The starting design is a minibinder of 66 residues, folded into three helices and set against a DNA-binding transcriptional regulator of the MarR family from Alphaproteobacteria. Every structure and outcome described here is a computer prediction, with no laboratory measurement behind it.

Target sequence: MKRSEISLVALRRILRATELYGRELARAAGLTPVQIRVLQVLDGPDILTPKAIAARMGVSQATMTTLIDRLVAKGLVERQRSETDRRQMNVRVTEAGRAALARAPDPLHDRYVSAFEALPDWEQAMIVAALERVAGLLDAGHLDASPVLDLGDLRKSP

Starting design: QPLSDEELFKEFKEAQDEYVTVDSSDIDDYEKAFEKFRKAFDALIENSTDSSDIQKAIYFMFEVNF

The predicted pose of the binder on its target:
Amino acid sequence: MKRSEISLVALRRILRATELYGRELARAAGLTPVQIRVLQVLDGPDILTPKAIAARMGVSQATMTTLIDRLVAKGLVERQRSETDRRQMNVRVTEAGRAALARAPDPLHDRYVSAFEALPDWEQAMIVAALERVAGLLDAGHLDASPVLDLGDLRKSP
Amino acid sequence: QPLSDEELFKEFKEAQDEYVTVDSSDIDDYEKAFEKFRKAFDALIENSTDSSDIQKAIYFMFEVNF
């Protein structure tokens, strides 16, 4: 097997591991991983429209509207008309939504961070360099029409 | 019959939409939507030659989990 194929298999295994943990977390909290992530985004400092959340998540606006309707029906999110643009409907997490987030078990993140920080400094540096290089390789295949990679490098959507 | 890059991505987007909108109150419906999404994601990652489509799928999984 070529090294490129081994690298892609490893990446896919990492993504499946994070997916499985996210699902377990959501099951314990009575929400799906996507619903929890949307609540986390809404609990952040920015005031967001459904369109902005959809762009961030890489899904259609119609799909995000359906998800938000379910969260509103559960009492976890509410819609508010913008005071500065009455055509704009903002979404906010409710007190119940914040309580649901607080009860959610931590995802794979805490296990990974604990294990990572116990590694020797040279191994931590090697892993960071490798991950940054992989992110750069994935980003190099994208011009103008694609969502940007995570880690704060946001660009125009197609 | 192998799927084209366009067909692989179309199937992924359909499964993604279903996974994003599934009702969490019915665990059987959730598990079916997740299974369909996982199969479509795996097929895309393993068989597509379109790096942009692969990156969009990977970006979604990172955004949901991190």

The binder's first helix rests V20 on target V34, T63 and L67. Its second helix crosses a charged patch, where E31 forms salt bridges with target R23 and R27. Its third helix lays M61 and F62 on target L15 and V64 on target P33 and V34, while E63 pairs with target R37 and R56. This design is the first running best.

Y19H/I27V/E31F makes the modelled interaction far weaker, and no reliable pose emerges. In the starting design, Y19 lies on target V34, I27 leans on target R27, and E31 pairs with target R23 and R27. Phenylalanine cannot replace those salt bridges, and the other edits shrink packing side chains, but without a pose the cause stays uncertain.

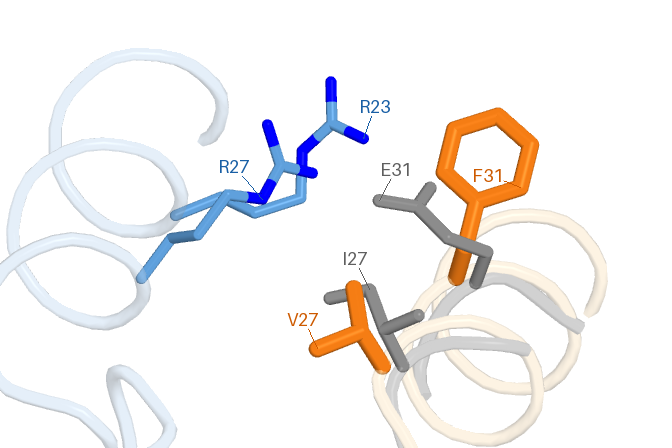
E31F and I27V, laid onto the earlier design's pose near target R23 and R27, with old side chains gray, new ones orange and target residues blue. Only one of the repeated predictions is pictured each time, with dashes for its possible hydrogen bonds; the description keeps to bonds found in a majority of the models.

K56W/V64E is inferior to the starting design by the score. W56 meets target G58 where the lysine met target P147, and E64 leaves target P33 and V34 for M57. The pose shifts, breaking the salt bridge from binder D23 to target R70. A charge is plausibly a poor fit for the nonpolar spot that valine occupied.

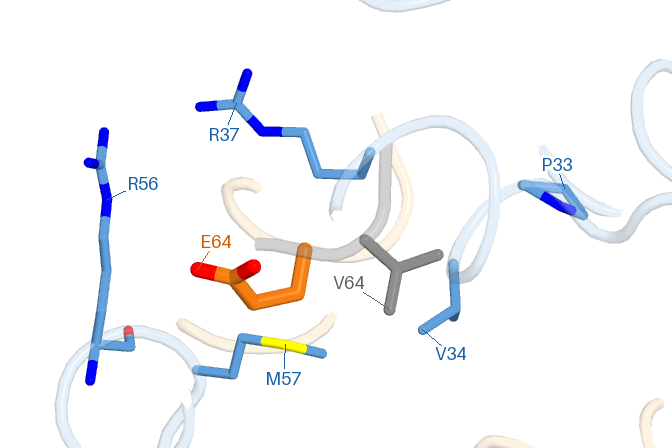
V64E with target P33, V34, R37, R56 and M57.

With F34E/F37K, the modelled interaction gets weaker. Binder F34 had covered target E19 and R23. Its replacement pairs with R23 but also brings a negative charge close to E19. K37 adds a salt bridge to target E19, yet binder E31 loses its own to R23, so the new ion pairs may largely displace contacts that were already useful.

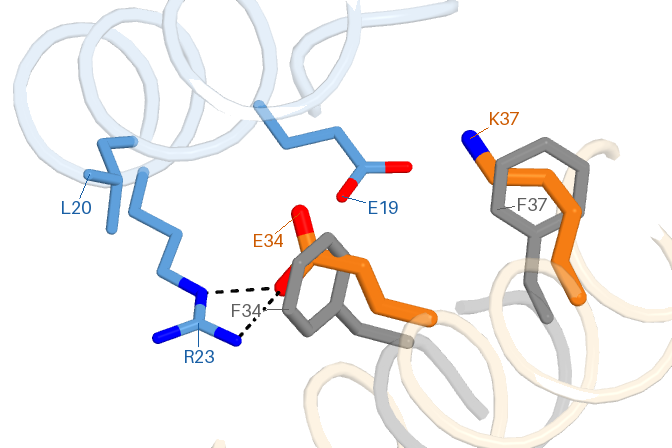
F34E and F37K with target E19, L20 and R23.

I58V/V64H also scores as inferior. Binder I58 only grazed target L11 and L15, and the shorter valine has no lasting contact. H64 moves off target P33 and V34 to lie on R56 and M57, hydrogen bonding to the R56 backbone. The pose shifts again, which suggests that V64 helps hold the third helix in register.

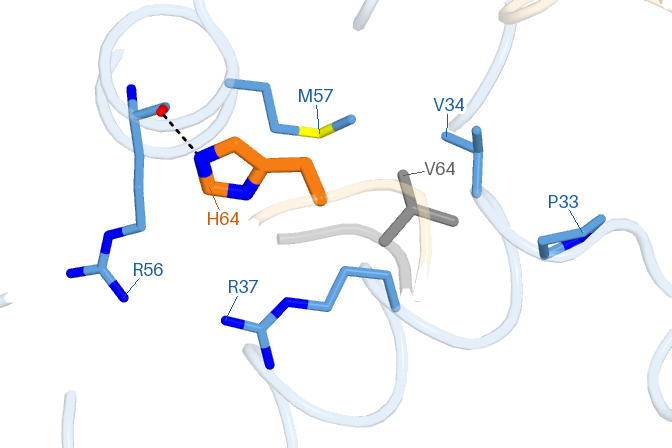
V64H with target P33, V34, R37, R56 and M57.

V20L/E31D leaves the modelled interaction far weaker than at the start, with no dependable pose. V20 had nestled among target V34, T63 and L67, where leucine may be too long. Aspartate keeps the charge of E31 but has less reach toward the target arginines. This design alone cannot separate the two effects.

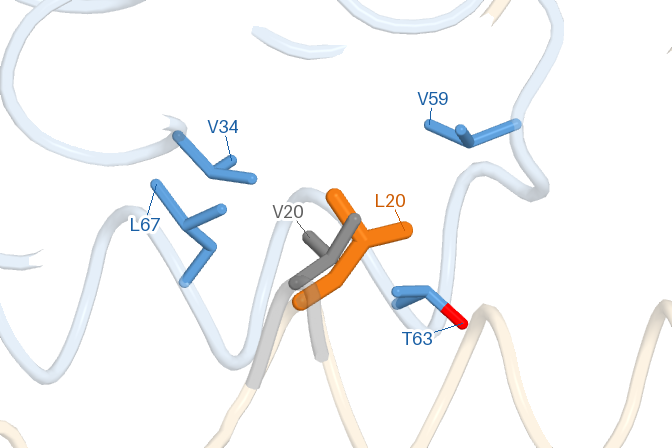
V20L with target V34, V59, T63 and L67.

S51K/I58W strengthens the modelled interaction and becomes the running best. Position 51 makes no lasting target contact as either serine or lysine. W58, however, spreads across target L11, R12, L15 and L138, so the likely gain is a broad ring covering leucines that isoleucine hardly reached. Binder R38 also picks up a salt bridge to target E19.

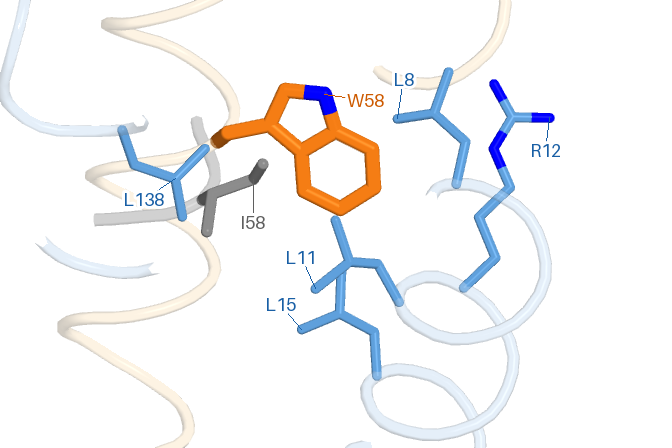
I58W with target L8, L11, R12, L15 and L138.

T21L/R38K is level with the running best by the score and is not kept. L21 retains the threonine's contacts with target T63, T66 and R70 and extends to L67, although binder V20 loses touch with that leucine. K38 gives up the salt bridge to target E19 and sits near the like charge of target R12. A gain and a loss may be cancelling.

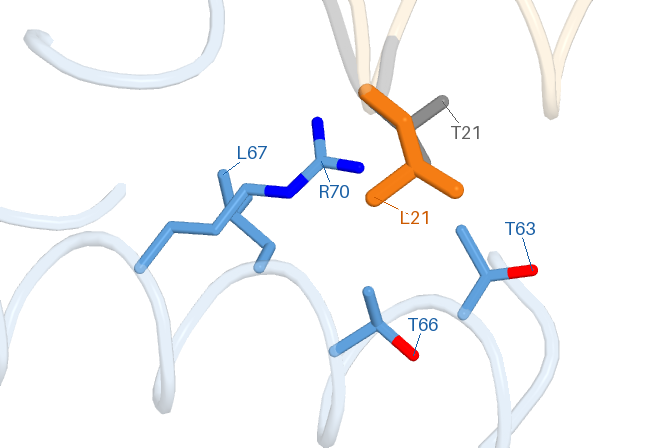
T21L with target T63, T66, L67 and R70.

The modelled interaction weakens with S24K/Y30N/Y59M. K24 still touches target G30 and L31, but loses the serine's hydrogen bonds to the G30 backbone and to target K74. N30 reaches only target T32, where tyrosine also covered R23 and P33. M59 stays on target D139 but cannot supply the tyrosine's hydrogen bond to the target R56 backbone. Each edit surrenders something, and any could contribute.

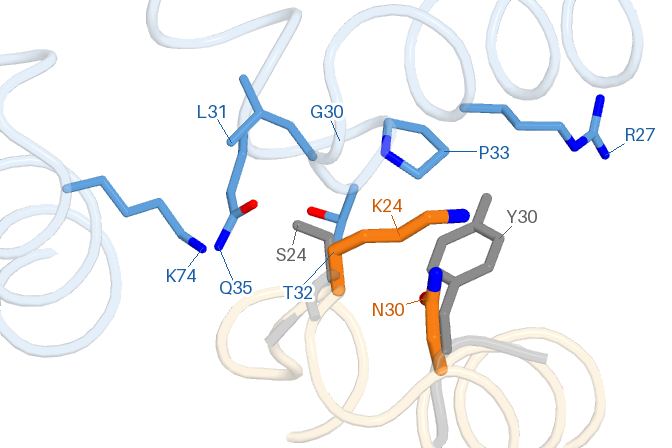
S24K and Y30N with target R27, G30, L31, T32, P33, Q35 and K74.

F34M/S52G leaves the modelled interaction essentially unchanged, and the running best stands. M34 only brushes target E19 and R23, whereas phenylalanine rested on E19. Glycine removes the marginal contact between binder S52 and target D144. Neither original side chain appears essential.

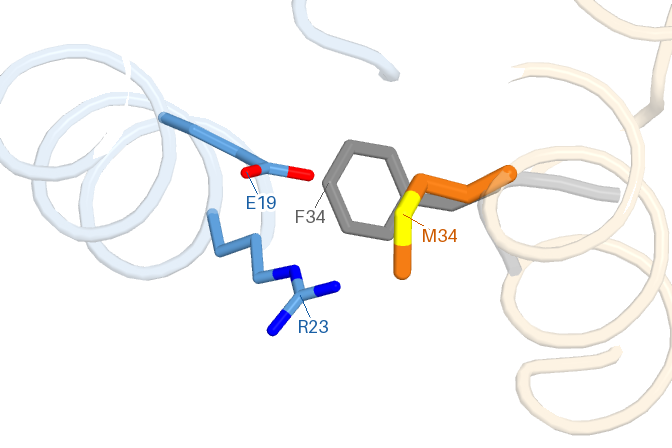
F34M with target E19 and R23.

R38Q/E63I/F66A is inferior by the score. Q38 turns the salt bridge with target E19 into a neutral hydrogen bond. I63 keeps its backbone hydrogen bond to target R37 but forfeits the salt bridges to R37 and R56, and A66 is too short to reach target I14 and T18. Charge pairing and nonpolar cover disappear together, so their separate costs are unknown.

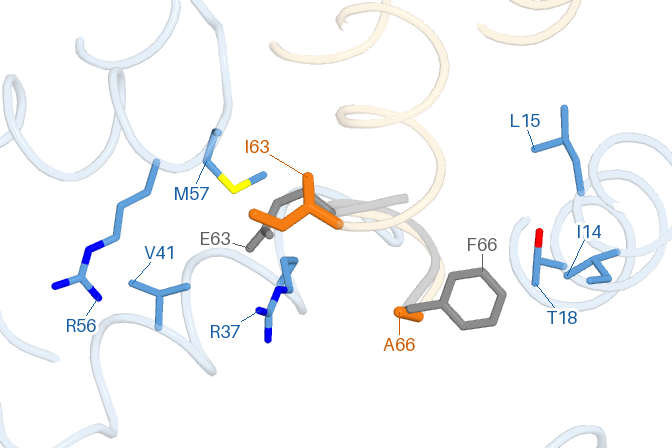
E63I and F66A with target I14, L15, T18, R37, V41, R56 and M57.

I27E/K56E/W58H gives a weaker modelled interaction. E27 gains a salt bridge with target R27, and E56 skims target G58 from a previously idle position. H58 loses the tryptophan's whole footprint on target L11, R12, L15 and L138, and binder M61 slips off L15 as well. A smaller, more polar ring probably serves this leucine patch badly.

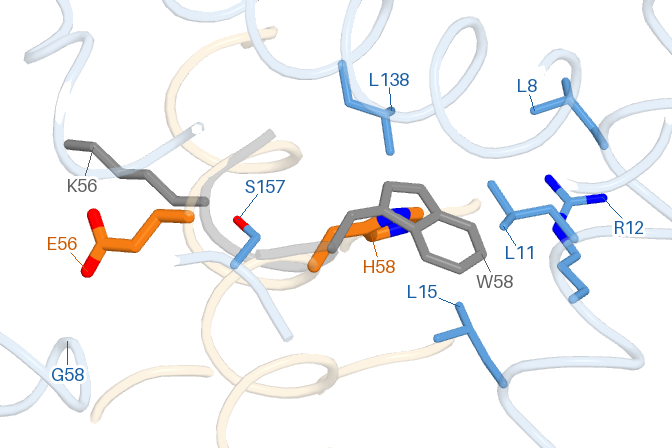
W58H and K56E with target L8, L11, R12, L15, G58, L138 and S157.

By the score, I27L/F34Y/Y59H is superior, and it takes over as the running best. Y34 keeps a ring on target E19, adds a hydrogen bond to it and also touches target R23. H59 preserves the hydrogen bond to the target R56 backbone while gaining another to target H142. L27 loses steady contact with the target, so the two polar rings are the likelier contributors.

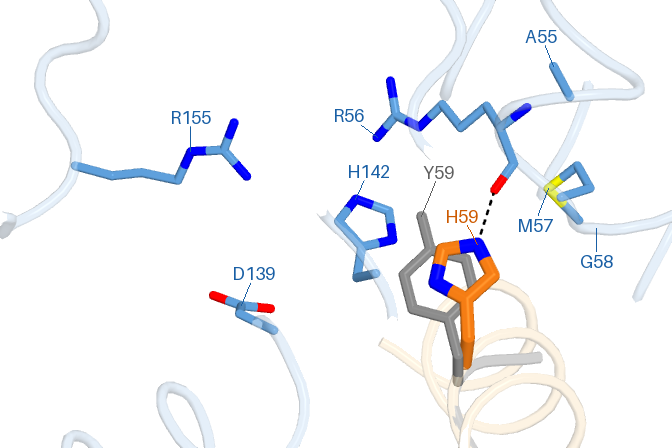
Y59H with target A55, R56, M57, G58, D139, H142 and R155.

D17G/W58F makes no appreciable difference to the modelled interaction and is set aside. G17 loses the aspartate's hydrogen bond to target T63. F58 covers target L15 and L138, as tryptophan does in the running best, and touches L11 too. The patch seems to accept either large hydrophobic ring.

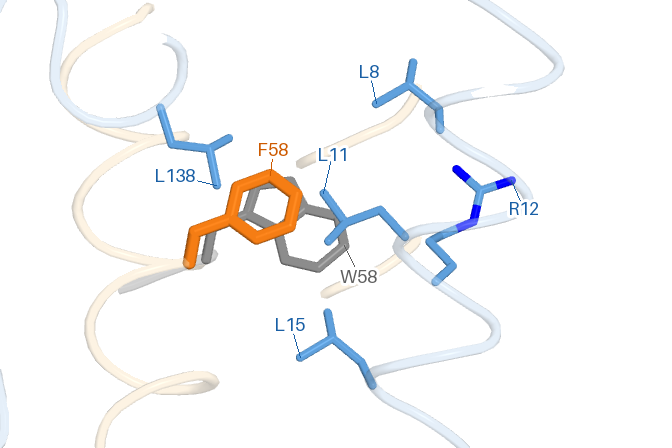
W58F with target L8, L11, R12, L15 and L138.

Under R38E/F60M, the modelled interaction becomes far weaker. Reversing the charge at 38 exchanges a salt bridge with target E19 for one with target R12. M60 leaves target V59, on which phenylalanine rested, and only grazes G58. Binder Q16 and H59 lose their hydrogen bonds to the target backbone, and binder E63 its salt bridge to target R56. The disturbance around target residues 56 to 59 may explain the size of the drop, though either edit could set it off.

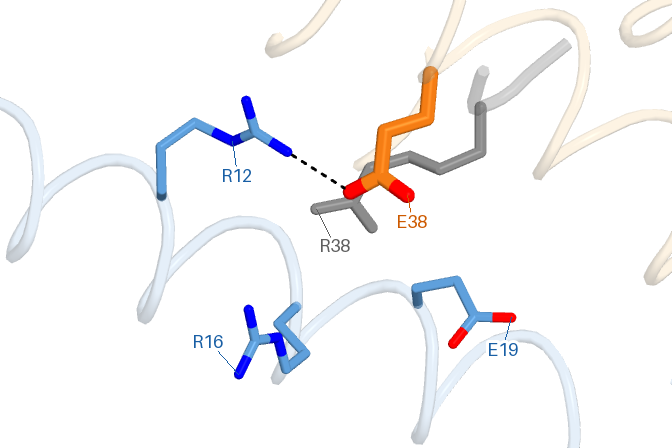
R38E with target R12, R16 and E19.

T21L/E31D is superior by the score and becomes the new running best. L21 again adds target L67 to its contacts, while D31 keeps the salt bridge to target R23 and also packs against it. Binder V20 gains target V59. Both edits have appeared before, with other partners and on earlier backgrounds. The tolerance of D31 here points to V20L as the likelier cause of the earlier lost pose, and R38K may have masked a benefit from L21.

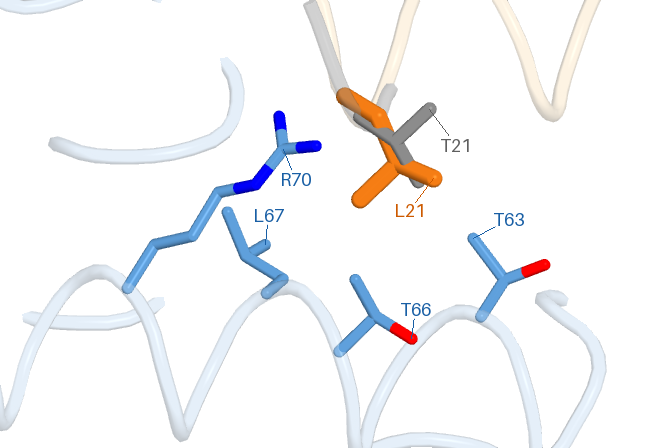
T21L with target T63, T66, L67 and R70.

With D17R/L27E, the modelled interaction holds about steady, so neither edit is carried forward. R17 hydrogen bonds to target T63 just as aspartate did, despite its opposite charge. E27 replaces leucine's packing on target R23 and R27 with salt bridges to both. Exposed ion pairs compete with water, which may be why the exchange brings no net gain.

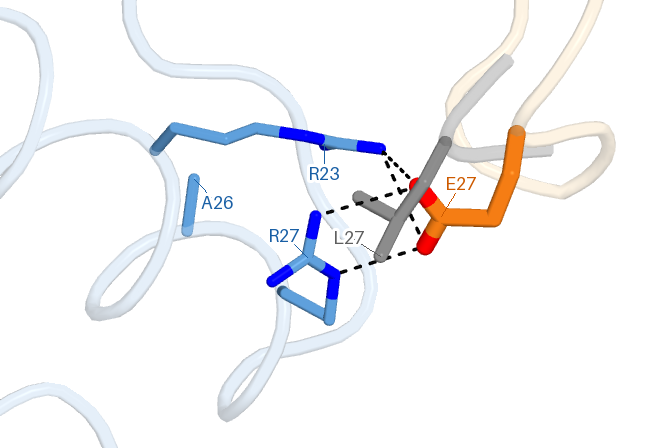
L27E with target R23, A26 and R27.

K13W/Q16D/N65L weakens the modelled interaction. Binder K13 and Q16 had each donated a hydrogen bond to the backbone of target G58. W13 merely lies against that glycine, and D16, shorter and a poor donor, loses steady contact altogether. L65 only skirts target T18 and P33, where asparagine sat firmly on T18. The unsatisfied backbone is a plausible part of the cost.

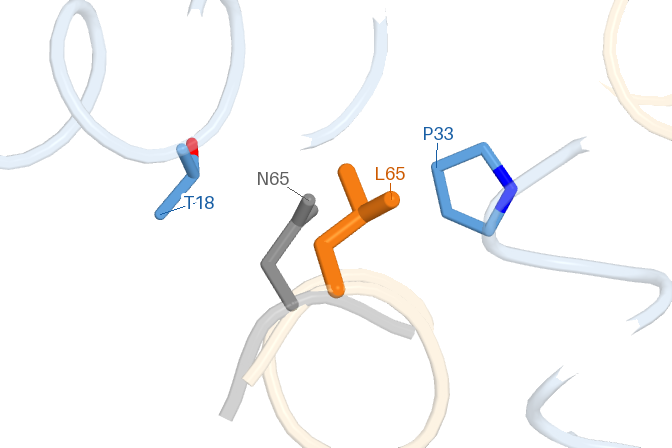
N65L with target T18 and P33.

L27I/N65Q ties with the running best by the score and does not replace it. I27 touches target R23 but no longer R27. Q65 stays on target T18 and adds a hydrogen bond to it, without a discernible net benefit.

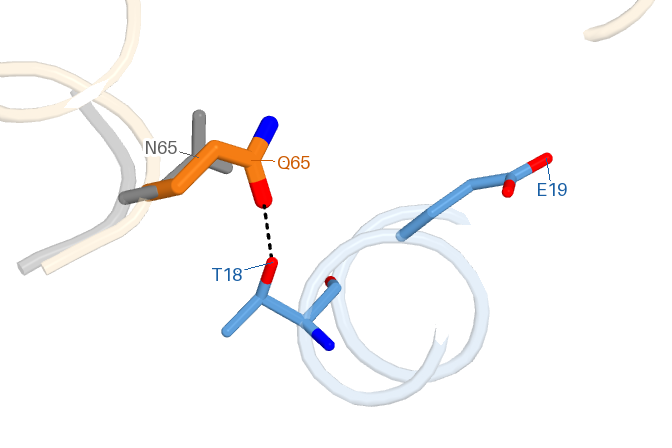
N65Q with target T18 and E19.

The best design overall is the one produced by T21L/E31D, which differs from the start by T21L/I27L/E31D/F34Y/S51K/I58W/Y59H. It is far superior to the starting design by the score, and its interface is predicted with confidence.

Final design: QPLSDEELFKEFKEAQDEYVLVDSSDLDDYDKAYEKFRKAFDALIENSTDKSDIQKAWHFMFEVNF

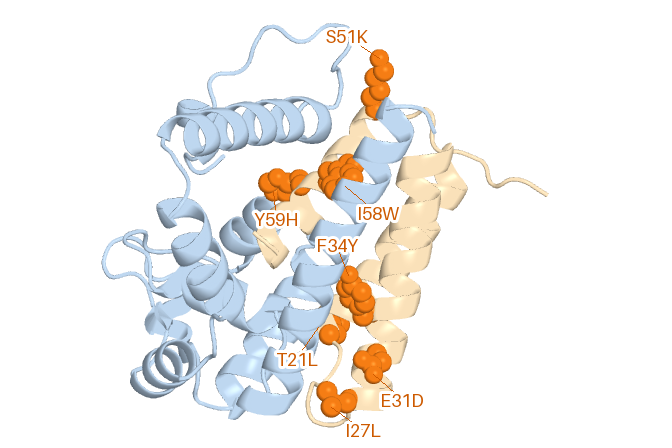
The whole final complex, with the target pale blue, the binder pale orange and the side chains that differ from the start as orange spheres.

Against this target, the predictions favor nonpolar side chains sized to their sites. Binder position 58 does best with tryptophan or phenylalanine over target L15 and L138, with M61, F62 and F66 extending the cover nearby. Valine suits position 20, among target V34, V59, T63 and L67, and position 64, on target P33 and V34. The favored design also keeps L21 on target L67, Y30 on target P33 and F60 on target V59.

Around that packing, the predictions favor hydrogen-bond donors aimed at the target backbone: K13 and Q16 toward G58, S24 toward G30, and H59 toward R56. They favor an acid at binder 63 for target R37 and R56, another at 31 for target R23, and Y34 and R38 near target E19 and L15. Binder positions 17 and 27 appear permissive.

Since every design changes several residues at once, the warnings are inferences. The predictions argue against lengthening V20, placing a polar or charged residue at 64, shrinking the ring at 58, replacing F60, putting an acid at 34 or 38, or removing the acids at 31 and 63. They also give little reason to trade established packing or backbone hydrogen bonds for extra surface salt bridges.